# Reading a Minibinder's Interface with ImuA

A tryptophan on a helix marks the middle of this binding site on Protein ImuA from Rhodobacterales. To one side lies a nonpolar patch, and to the other a loop bearing lysine and arginine. The binder is a 66-residue miniprotein that meets this surface mainly with its β-strands.

Target sequence: MPAAVSHLLTRQSHRGPKAPAVKVLEDVTFERGRAHEICGNARRTMAFAVGQAMVGNILWIRPSWAPGRLNPEGFMRFVDPGRIIMATPKRPEDLLWCTEEALRAGVIPLIVADLPGPPGLTAVRRLHLAAETGAELSAAPPLGLLLTPDKGGAPGVETRWSMRAAHVDTKAEAWVLDRVRARTSPEKRFYIKGLKEGFALTDGPVSDALAR

Starting binder sequence: MTLEEAKEKVLEPLDKLTEPNSLAVVEIPDEDDDDIDNDVIAELVYDGGKKKAFFRLKGKTYEVSR

Backbone model:
């Protein structure tokens, strides 16, 4: 009996509850099987925070013509470099194609598209359809992260987050993370400090604590 | 390059993808054309049981399976 027929007999259970959202920090969650946007100058740090909260490989897609490289010394304390699969397409349209096909394949749990700008609504809708297909083919739905510069603005994303460095008058690593858009959650600002191999929320910025 | 030529050229790297639950992205140059826009980009997928190559040729996506 072919495996496809067996899966059809359980089709209703395939459409049951989603796999749990990825929890990066308290109230900082990412629904699997969806595309989310992270913008701001620390967007790549946030992508590593998401990767740290997951197991399995990470496909990192970036333009071959973009300056700079991921520096393992900068991220290895959060994510083992051996988990990173790099793809560097030569043409802009292939960035989204690679992302879509990787989501559709469903074999890599985290797909990071390091984009030069926000994609349009049609592209985002295709990514969501691809992620739904990948979810049917894997034990866990794949998670798509669209990293966009500045304030982002990709329409149709499940959530939009903005992460920026906030190091002022201290040597400790700190960030401000804004939840800019979420379907079921209000806008919210989070203050994050670095740990040796992770991240923690703080009650407010370091400068506010000092101002007391 | 032709569709049939592209299908044949993606099979060799697909056969080398032996780690289960893995993926590779490759670009195959069109030897008859220096225009980078005519190169074939392919995504090779192995889920532990099936091997598939998805490739883009002139704006369209095609698939071959093992």
């Amino acid at each position: 009996m072919p495996a496809a027929v067996s899966h059809l007999l359980t089709r209703q259970s395939h459409r049951g509850p989603k796999a749990p959202a990825v929890k990066v920090l308290e109230d900082v969650t990412f629904e699997r099987g969806r595309a989310h946007e992270i913008c701001g100058n620390a967007r790549r740090t946030m992508a590593f925070a998401v990767g740290q909260a997951m197991v399995g490989n990470i496909l990192w897609i970036r333009p071959s013509w973009a300056p700079g490289r991921l520096n393992p010394e900068g991220f290895m304390r959060f994510v083992d470099p051996g988990r990173i699969i790099m793809a560097t397409p030569k043409r802009p349209e292939d960035l989204l194609w690679c992302t879509e096909e990787a989501l559709r394949a469903g074999v890599i749990p985290l797909i990071v598209a390091d984009l030069p700008g926000p994609p349009g609504l049609t592209a985002v809708r295709r990514l969501h359809l691809a992620a739904e297909t990948g979810a049917e083919l894997s034990a866990a739905p794949p998670l798509g992260l669209l990293l966009t510069p500045d304030k982002g603005g990709a329409p149709g994303v499940e959530t939009r987050w903005s992460m920026r460095a906030a190091h002022v008058d201290t040597k400790a690593e700190a960030w401000v993370l804004d939840r800019v858009r979420a379907r079921t959650s209000p806008e919210k600002r989070f203050y994050i400090k670095g740990l040796k191999e992770g991240f923690a929320l703080t009650d407010g910025p370091v400068s506010d604590a000092l101002a007391r | 390059m032709t569709l049939e030529e592209a299908k044949e050229k993606v099979l060799e790297p697909l056969d080398k993808l032996t780690e289960p639950n893995s993926l590779a992205v490759v670009e195959i140059p069109d030897e008859d054309d220096d225009d980078i826009d005519n190169d074939v980009i392919a995504e090779l997928v192995y889920d532990g049981g099936k091997k598939k190559a998805f490739f883009r040729l002139k704006g369209k996506t095609y698939e071959v399976s093992r």

All structures and outcomes here come from computational prediction, so real binding may differ.

At the start, binder residues I41, E43, R56 and T61 surround target W97. Binder L23 and V45 cover the nonpolar patch around target V107, while binder E27, D37 and D39 hold the target loop at K90 and R91. Each round makes substitutions in the best design so far and is judged against it.

## Round 1: D47->K

Is the binder any worse after D47->K?

Result: No, it is predicted to bind better. On strand 2, D47 only grazes target V107. Lysine lies against target V107 and L137 and hydrogen-bonds to the backbone of A105, probably because it is longer and ends in a hydrogen-bond donor. Although binder E27 loses its salt bridge to target K90, K47 is carried forward.

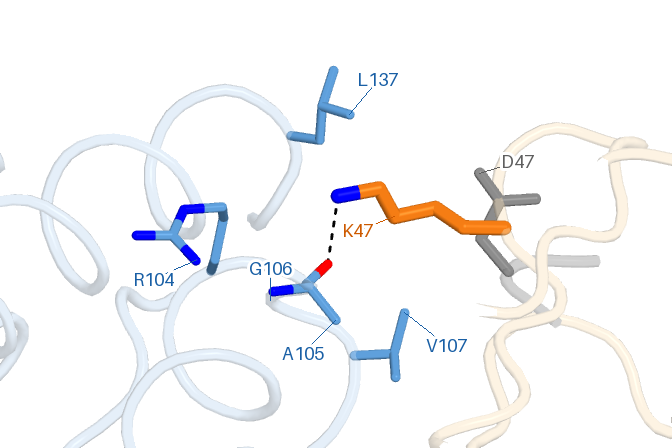
D47->K, with the old side chain gray, the new one orange, and target R104, A105, G106, V107 and L137 blue. Dashes in these pictures mark polar contacts in a single prediction; a bond that most other predictions lack is treated as absent in the text.

## Round 2: N21->I

True or false: N21->I would outperform the best design so far.

Result: False, it is predicted to do far worse. N21, on strand 1, hardly meets target V107, yet the variant cannot be placed reliably on the target. The contacts do not explain this. N21 stays.

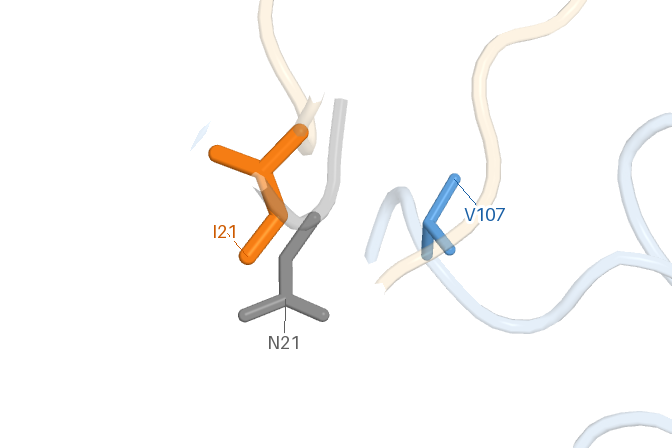
N21->I beside target V107.

## Round 3: F55->L

Up, down or flat: where does binding go after F55->L?

Result: About flat, by prediction. Either side chain at this strand 3 position only brushes target W97. Binder I36 gains a backbone hydrogen bond to target R91 without evident benefit, and F55 is retained.

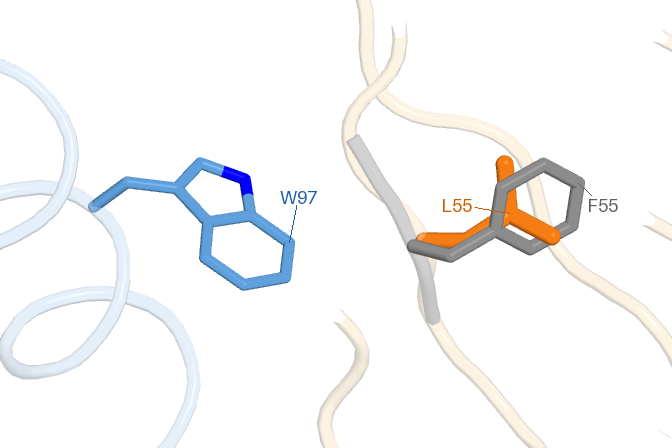
F55->L beside target W97.

## Round 4: V45->P

Is V45->P worth making?

Result: Probably not, as binding is predicted to fall sharply. V45 rests on target A105 and V107, and the variant has no dependable binding geometry. Proline lacks the backbone NH used in strand pairing, so it may distort strand 2. V45 stays.

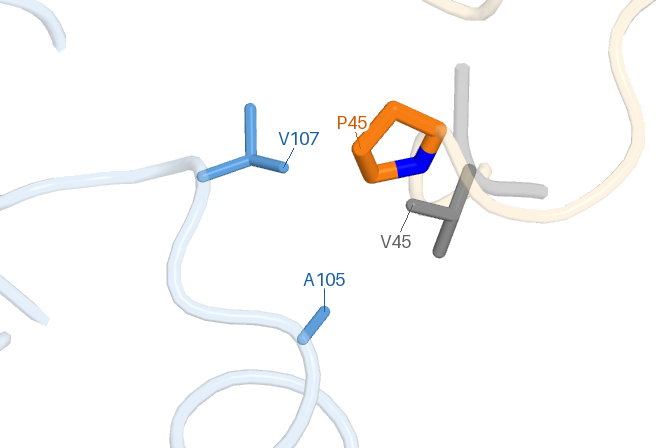
V45->P with target A105 and V107.

## Round 5: L23->P/I36->M/F55->L/R56->F

How does L23->P/I36->M/F55->L/R56->F change affinity?

Result: It lowers predicted affinity greatly, leaving the binder's placement uncertain. Beforehand, binder L23 nestles among target L59, A102, V107 and I108, binder I36 touches target K90, and binder R56 forms a salt bridge with target D94. F55->L alone is neutral. Proline in strand 1 and the loss of arginine are plausible causes, but neither is isolated. The set is dropped.

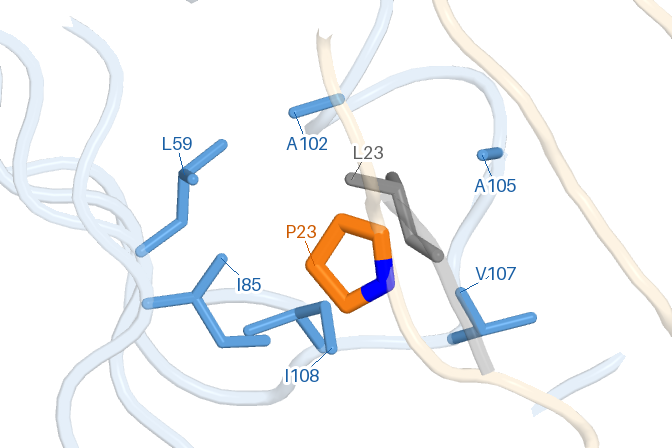
L23->P, overlaid on the earlier design's pose, near target L59, A102, V107 and I108.

## Round 6: I41->F/E43->L/V45->F/R56->F

Which way does affinity move with I41->F/E43->L/V45->F/R56->F?

Result: Steeply downward in the prediction, with no convincing complex. The original side chains cover the target from P89 through W97 to V107. Three new aromatic rings may overcrowd this face, and phenylalanine cannot replace the salt bridge to target D94. The individual effects cannot be separated, and the combination is set aside.

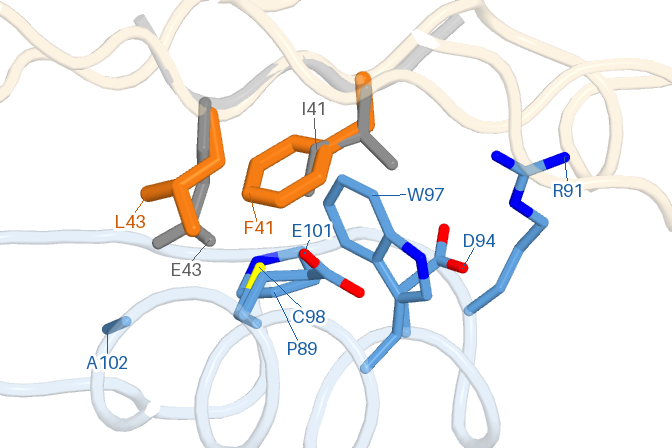
I41->F/E43->L, overlaid on the earlier design's pose, near target P89, D94, W97 and E101.

## Round 7: E27->H

Does E27->H leave a worse binder than the best design so far?

Result: Yes, it is predicted to bind far worse. E27, on strand 1, lies along target K90 and hydrogen-bonds to its backbone. With histidine, no trustworthy arrangement emerges, perhaps because the ring cannot reproduce the carboxylate's hydrogen bond. E27 stays.

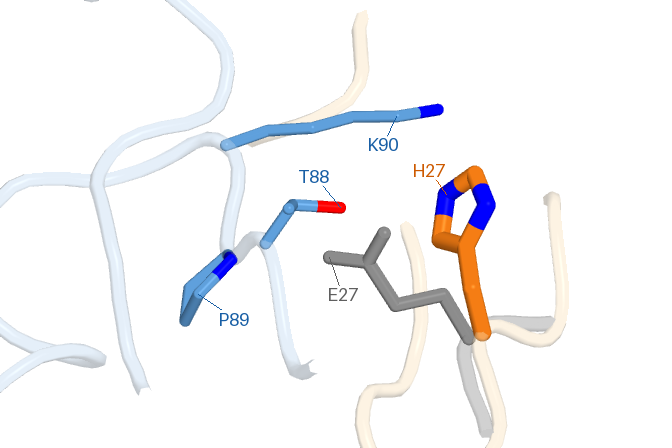
E27->H, overlaid on the earlier design's pose, with target T88, P89 and K90.

## Round 8: I41->V

True or false: I41->V would beat the best design so far.

Result: False, it is expected to fall far short. On strand 2, I41 touches target P89, D94, W97 and C98. Valine, one carbon smaller, keeps only D94 and W97, suggesting an underfilled pocket. Binder D39 also loses its backbone hydrogen bond to target R91, although binder E27 regains its salt bridge. I41 is retained.

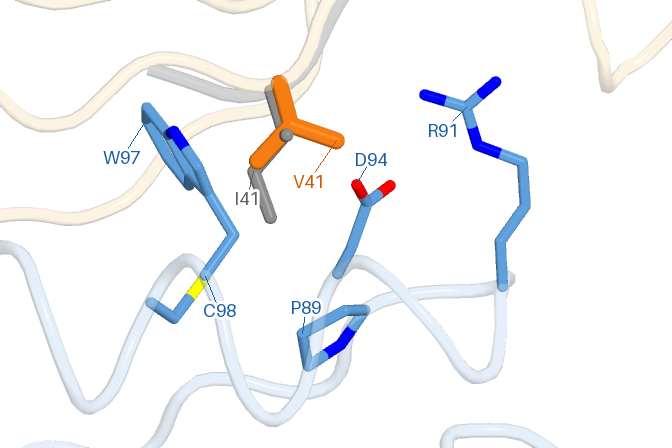
I41->V among target P89, D94, W97 and C98.

## Round 9: L23->W

Is binding up, down or flat after L23->W?

Result: Far down, as computed. Leucine fits among target L59, A102, V107 and I108, whereas the tryptophan variant finds no clear seat. The indole is probably too bulky for this nonpolar hollow, and L23 stays.

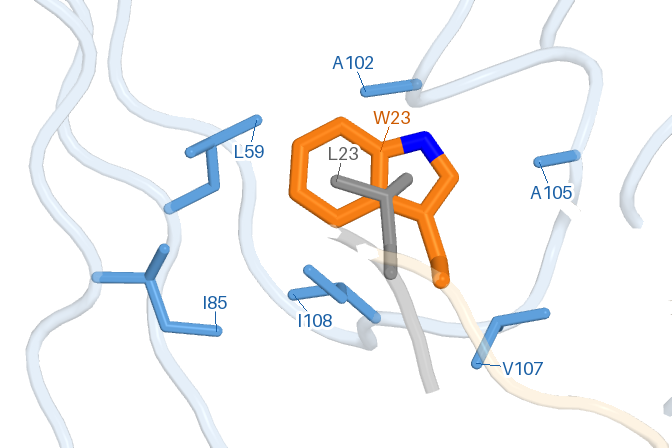
L23->W among target L59, A102, V107 and I108.

## Round 10: E43->L

Would E43->L be worthwhile?

Result: Probably, yes, since a large gain in binding is predicted. On strand 2, E43 lies against target W97, E101 and A102, with its negative charge near that of E101. Leucine keeps these neighbours, and removing the repulsion apparently outweighs losing a hydrogen bond to the A102 backbone. Binder E27 also gains contact with target P89, and binder I36 with target R91. L43 is carried forward.

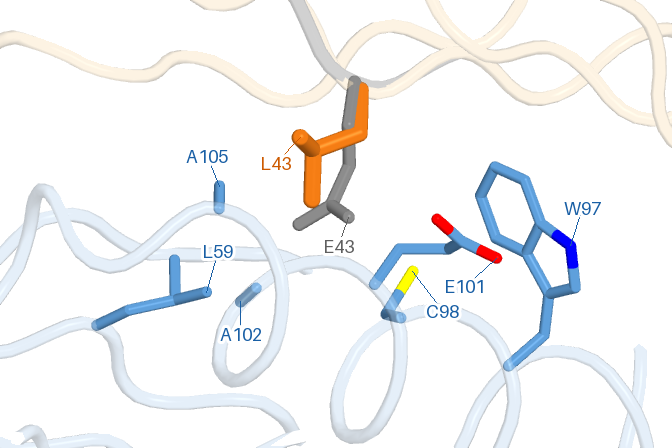
E43->L with target W97, E101 and A102.

## Round 11: N21->H/E27->D/D39->L/Y46->A

What does N21->H/E27->D/D39->L/Y46->A do to affinity?

Result: It is predicted to lower it greatly. The binder shifts, the shorter D27 no longer holds target P89 and K90, and binder positions 37 and 39 lose their backbone hydrogen bonds to target R91. Positions 21 and 46 have little contact to lose, so release of the target loop is a likely cause, though no single substitution can be blamed. None is kept.

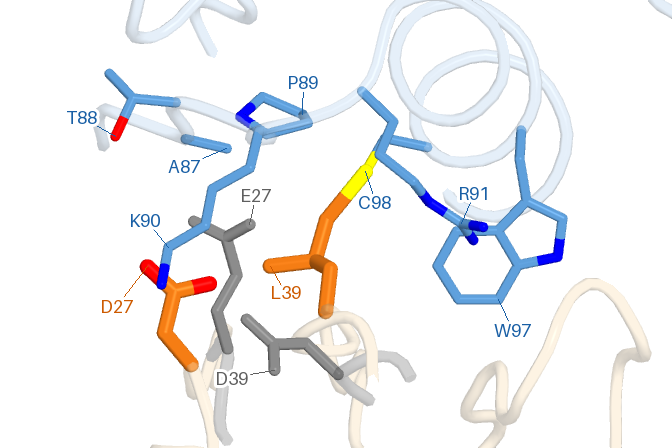
E27->D/D39->L near target P89, K90 and R91.

## Round 12: L43->F

In which direction does L43->F move affinity?

Result: Downward, according to the prediction. Phenylalanine meets target W97, E101 and A102 as leucine does, but binder L23 loses target A102 and binder I41 loses target C98. The larger ring may prop the surfaces apart. L43 stays.

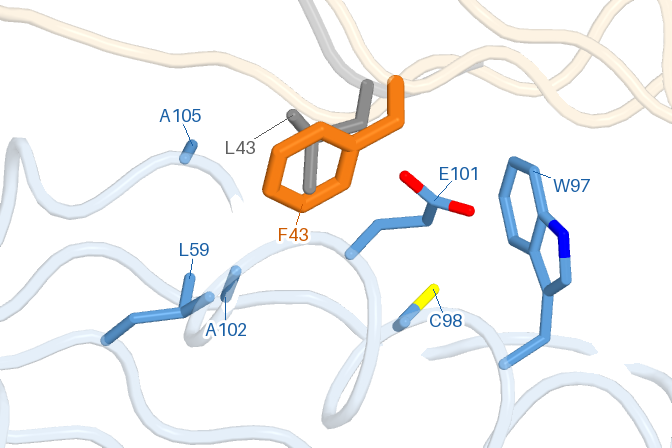
L43->F with target W97, C98, E101 and A102.

## Round 13: N21->I/V45->L/Y46->I/R56->L

Is the binder worse off after N21->I/V45->L/Y46->I/R56->L?

Result: Yes, its modelled binding is far worse. The binder moves on the target. Its position 45 leaves target A105 and V107, and its position 56 loses target E93, W97 and the D94 salt bridge. Positions 21 and 46 remain marginal, but N21->I is damaging alone, so the other substitutions' share is unclear. The set is dropped.

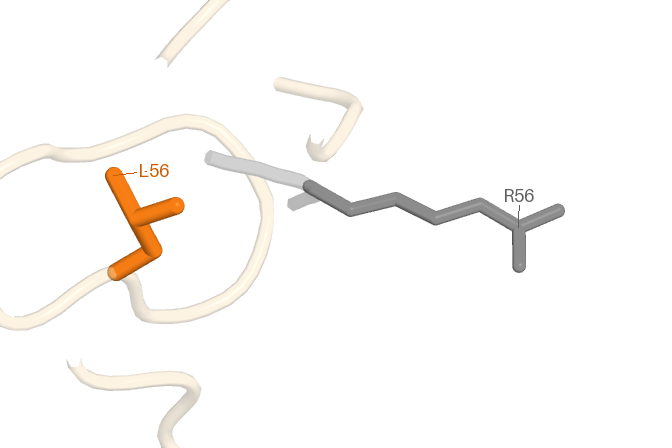
R56->L, with the old binder overlaid on the new pose and no target residue near enough to draw.

## Round 14: I36->D/L43->V/K47->R/F54->T

True or false: I36->D/L43->V/K47->R/F54->T would outperform the best design so far.

Result: True, better binding is predicted. In the preceding design, K47 hydrogen-bonds to the backbone of target A105 and L137, and arginine's broader tip adds G106. T54, on strand 3, settles against target W97 and E101, which F54 only skims. D36 keeps a backbone hydrogen bond to target R91 but loses isoleucine's packing. V43 gives up target A102, and binder T61 no longer rests on target W97. All four substitutions are carried forward, with no way to credit one alone.

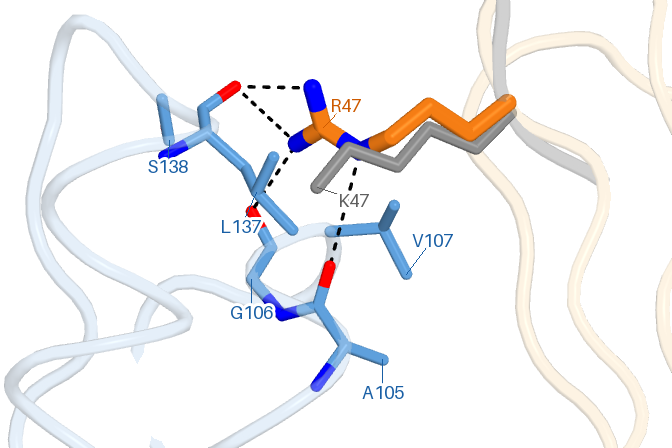
K47->R with target A105, G106, V107, L137 and S138.

## Round 15: L23->K

Up, down or flat: how is binding after L23->K?

Result: Far down in the prediction, and the complex is too uncertain to interpret. Lysine would bring a charge into leucine's place among target L59, A102, V107 and I108, probably with nothing to offset burying it. L23 stays.

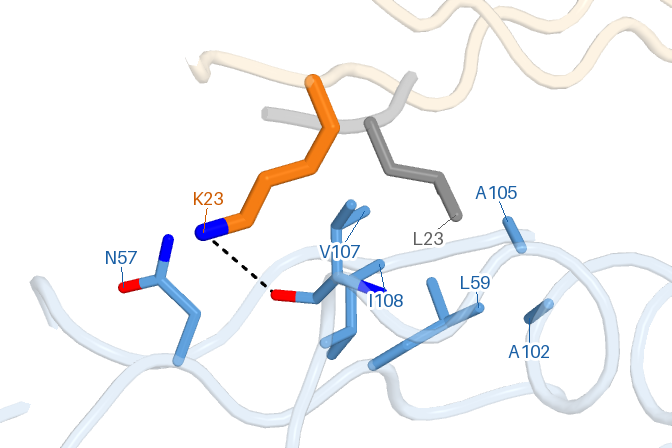
L23->K among target L59, A102, V107 and I108.

## Round 16: D37->N/A42->I/R47->K/R56->W

Is D37->N/A42->I/R47->K/R56->W worth adopting?

Result: Probably not, as a large loss of binding is expected. Binder positions 36, 37 and 39 lose their backbone hydrogen bonds to target R91, and position 42 loses its faint contact with target W97. K47 holds only target A105 and V107. W56 keeps target W97 but loses E93 and the D94 salt bridge. Any of these losses may contribute, and the set is rejected.

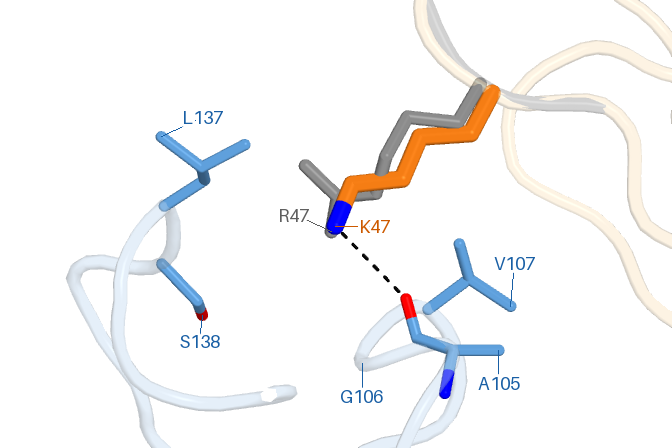
R47->K with target A105, G106, V107, L137 and S138.

## Round 17: E27->L

How does E27->L affect affinity?

Result: Predicted affinity drops steeply, and no reliable placement is found. E27 touches target P89 and hydrogen-bonds to the K90 backbone. A leucine side chain cannot make that bond, which may explain the loss. E27 stays.

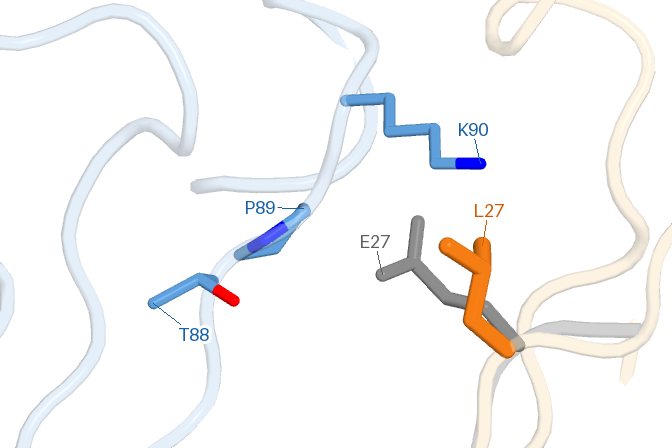
E27->L, overlaid on the earlier design's pose, with target T88, P89 and K90.

## Round 18: I41->Y

Which way does I41->Y take affinity?

Result: Far downward, as modelled. Tyrosine keeps target P89 and C98 but loses D94 and W97. Binder L23 leaves target L59, and binder E27 loses target P89 and its hydrogen bond to the K90 backbone. E27 gains a salt bridge to K90, and binder T61 rests on target W97 again, but the ring seems too large for the pocket. I41 stays.

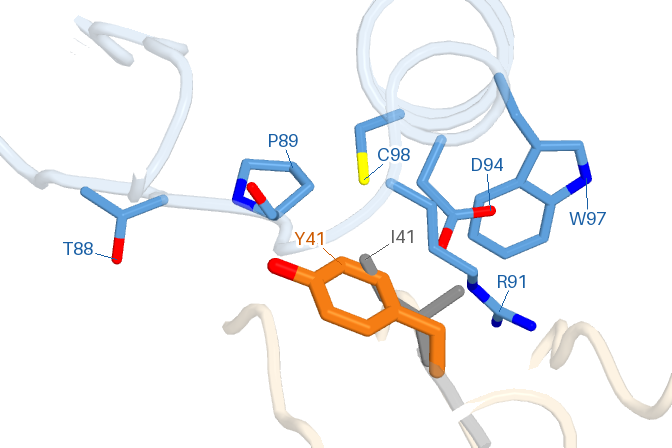
I41->Y among target P89, D94, W97 and C98.

## What this target wants

The best design overall comes from round 14 and differs from the start by I36->D/E43->V/D47->R/F54->T. It is predicted to bind far better than the start, with a confidently modelled interface.

Final binder sequence: MTLEEAKEKVLEPLDKLTEPNSLAVVEIPDEDDDDDDNDVIAVLVYRGGKKKATFRLKGKTYEVSR

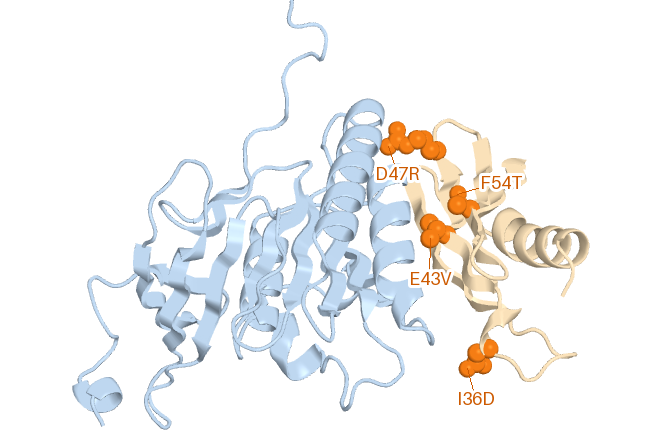
The final complex, with the target pale blue, the binder pale orange and side chains that differ from the start as orange spheres.

The predictions favor closely fitted aliphatic side chains at the binder's centre: L23 in the hollow by target L59 and I108, I41 between target P89 and W97, and V45 over target A105 and V107. At binder position 43, facing target E101, they favor a modest nonpolar residue such as leucine or, alongside the other round 14 substitutions, valine.

Around this core they favor polar anchors. Binder E27 reaches the target K90 backbone, a bond that appears more important than the salt bridge, and the backbone of binder positions 36, 37 and 39 holds target R91. Lysine or arginine at position 47 reaches the target backbone around A105. Binder R56 pairs with target D94, although its contribution is never tested alone.

The predictions disfavor proline in the contacting strands, aromatic bulk at positions 23, 41 and 43, lysine at 23, glutamate at 43, shortening I41 and replacing E27. They also disfavor isoleucine at 21, a reminder that a residue with little target contact is not always free to change.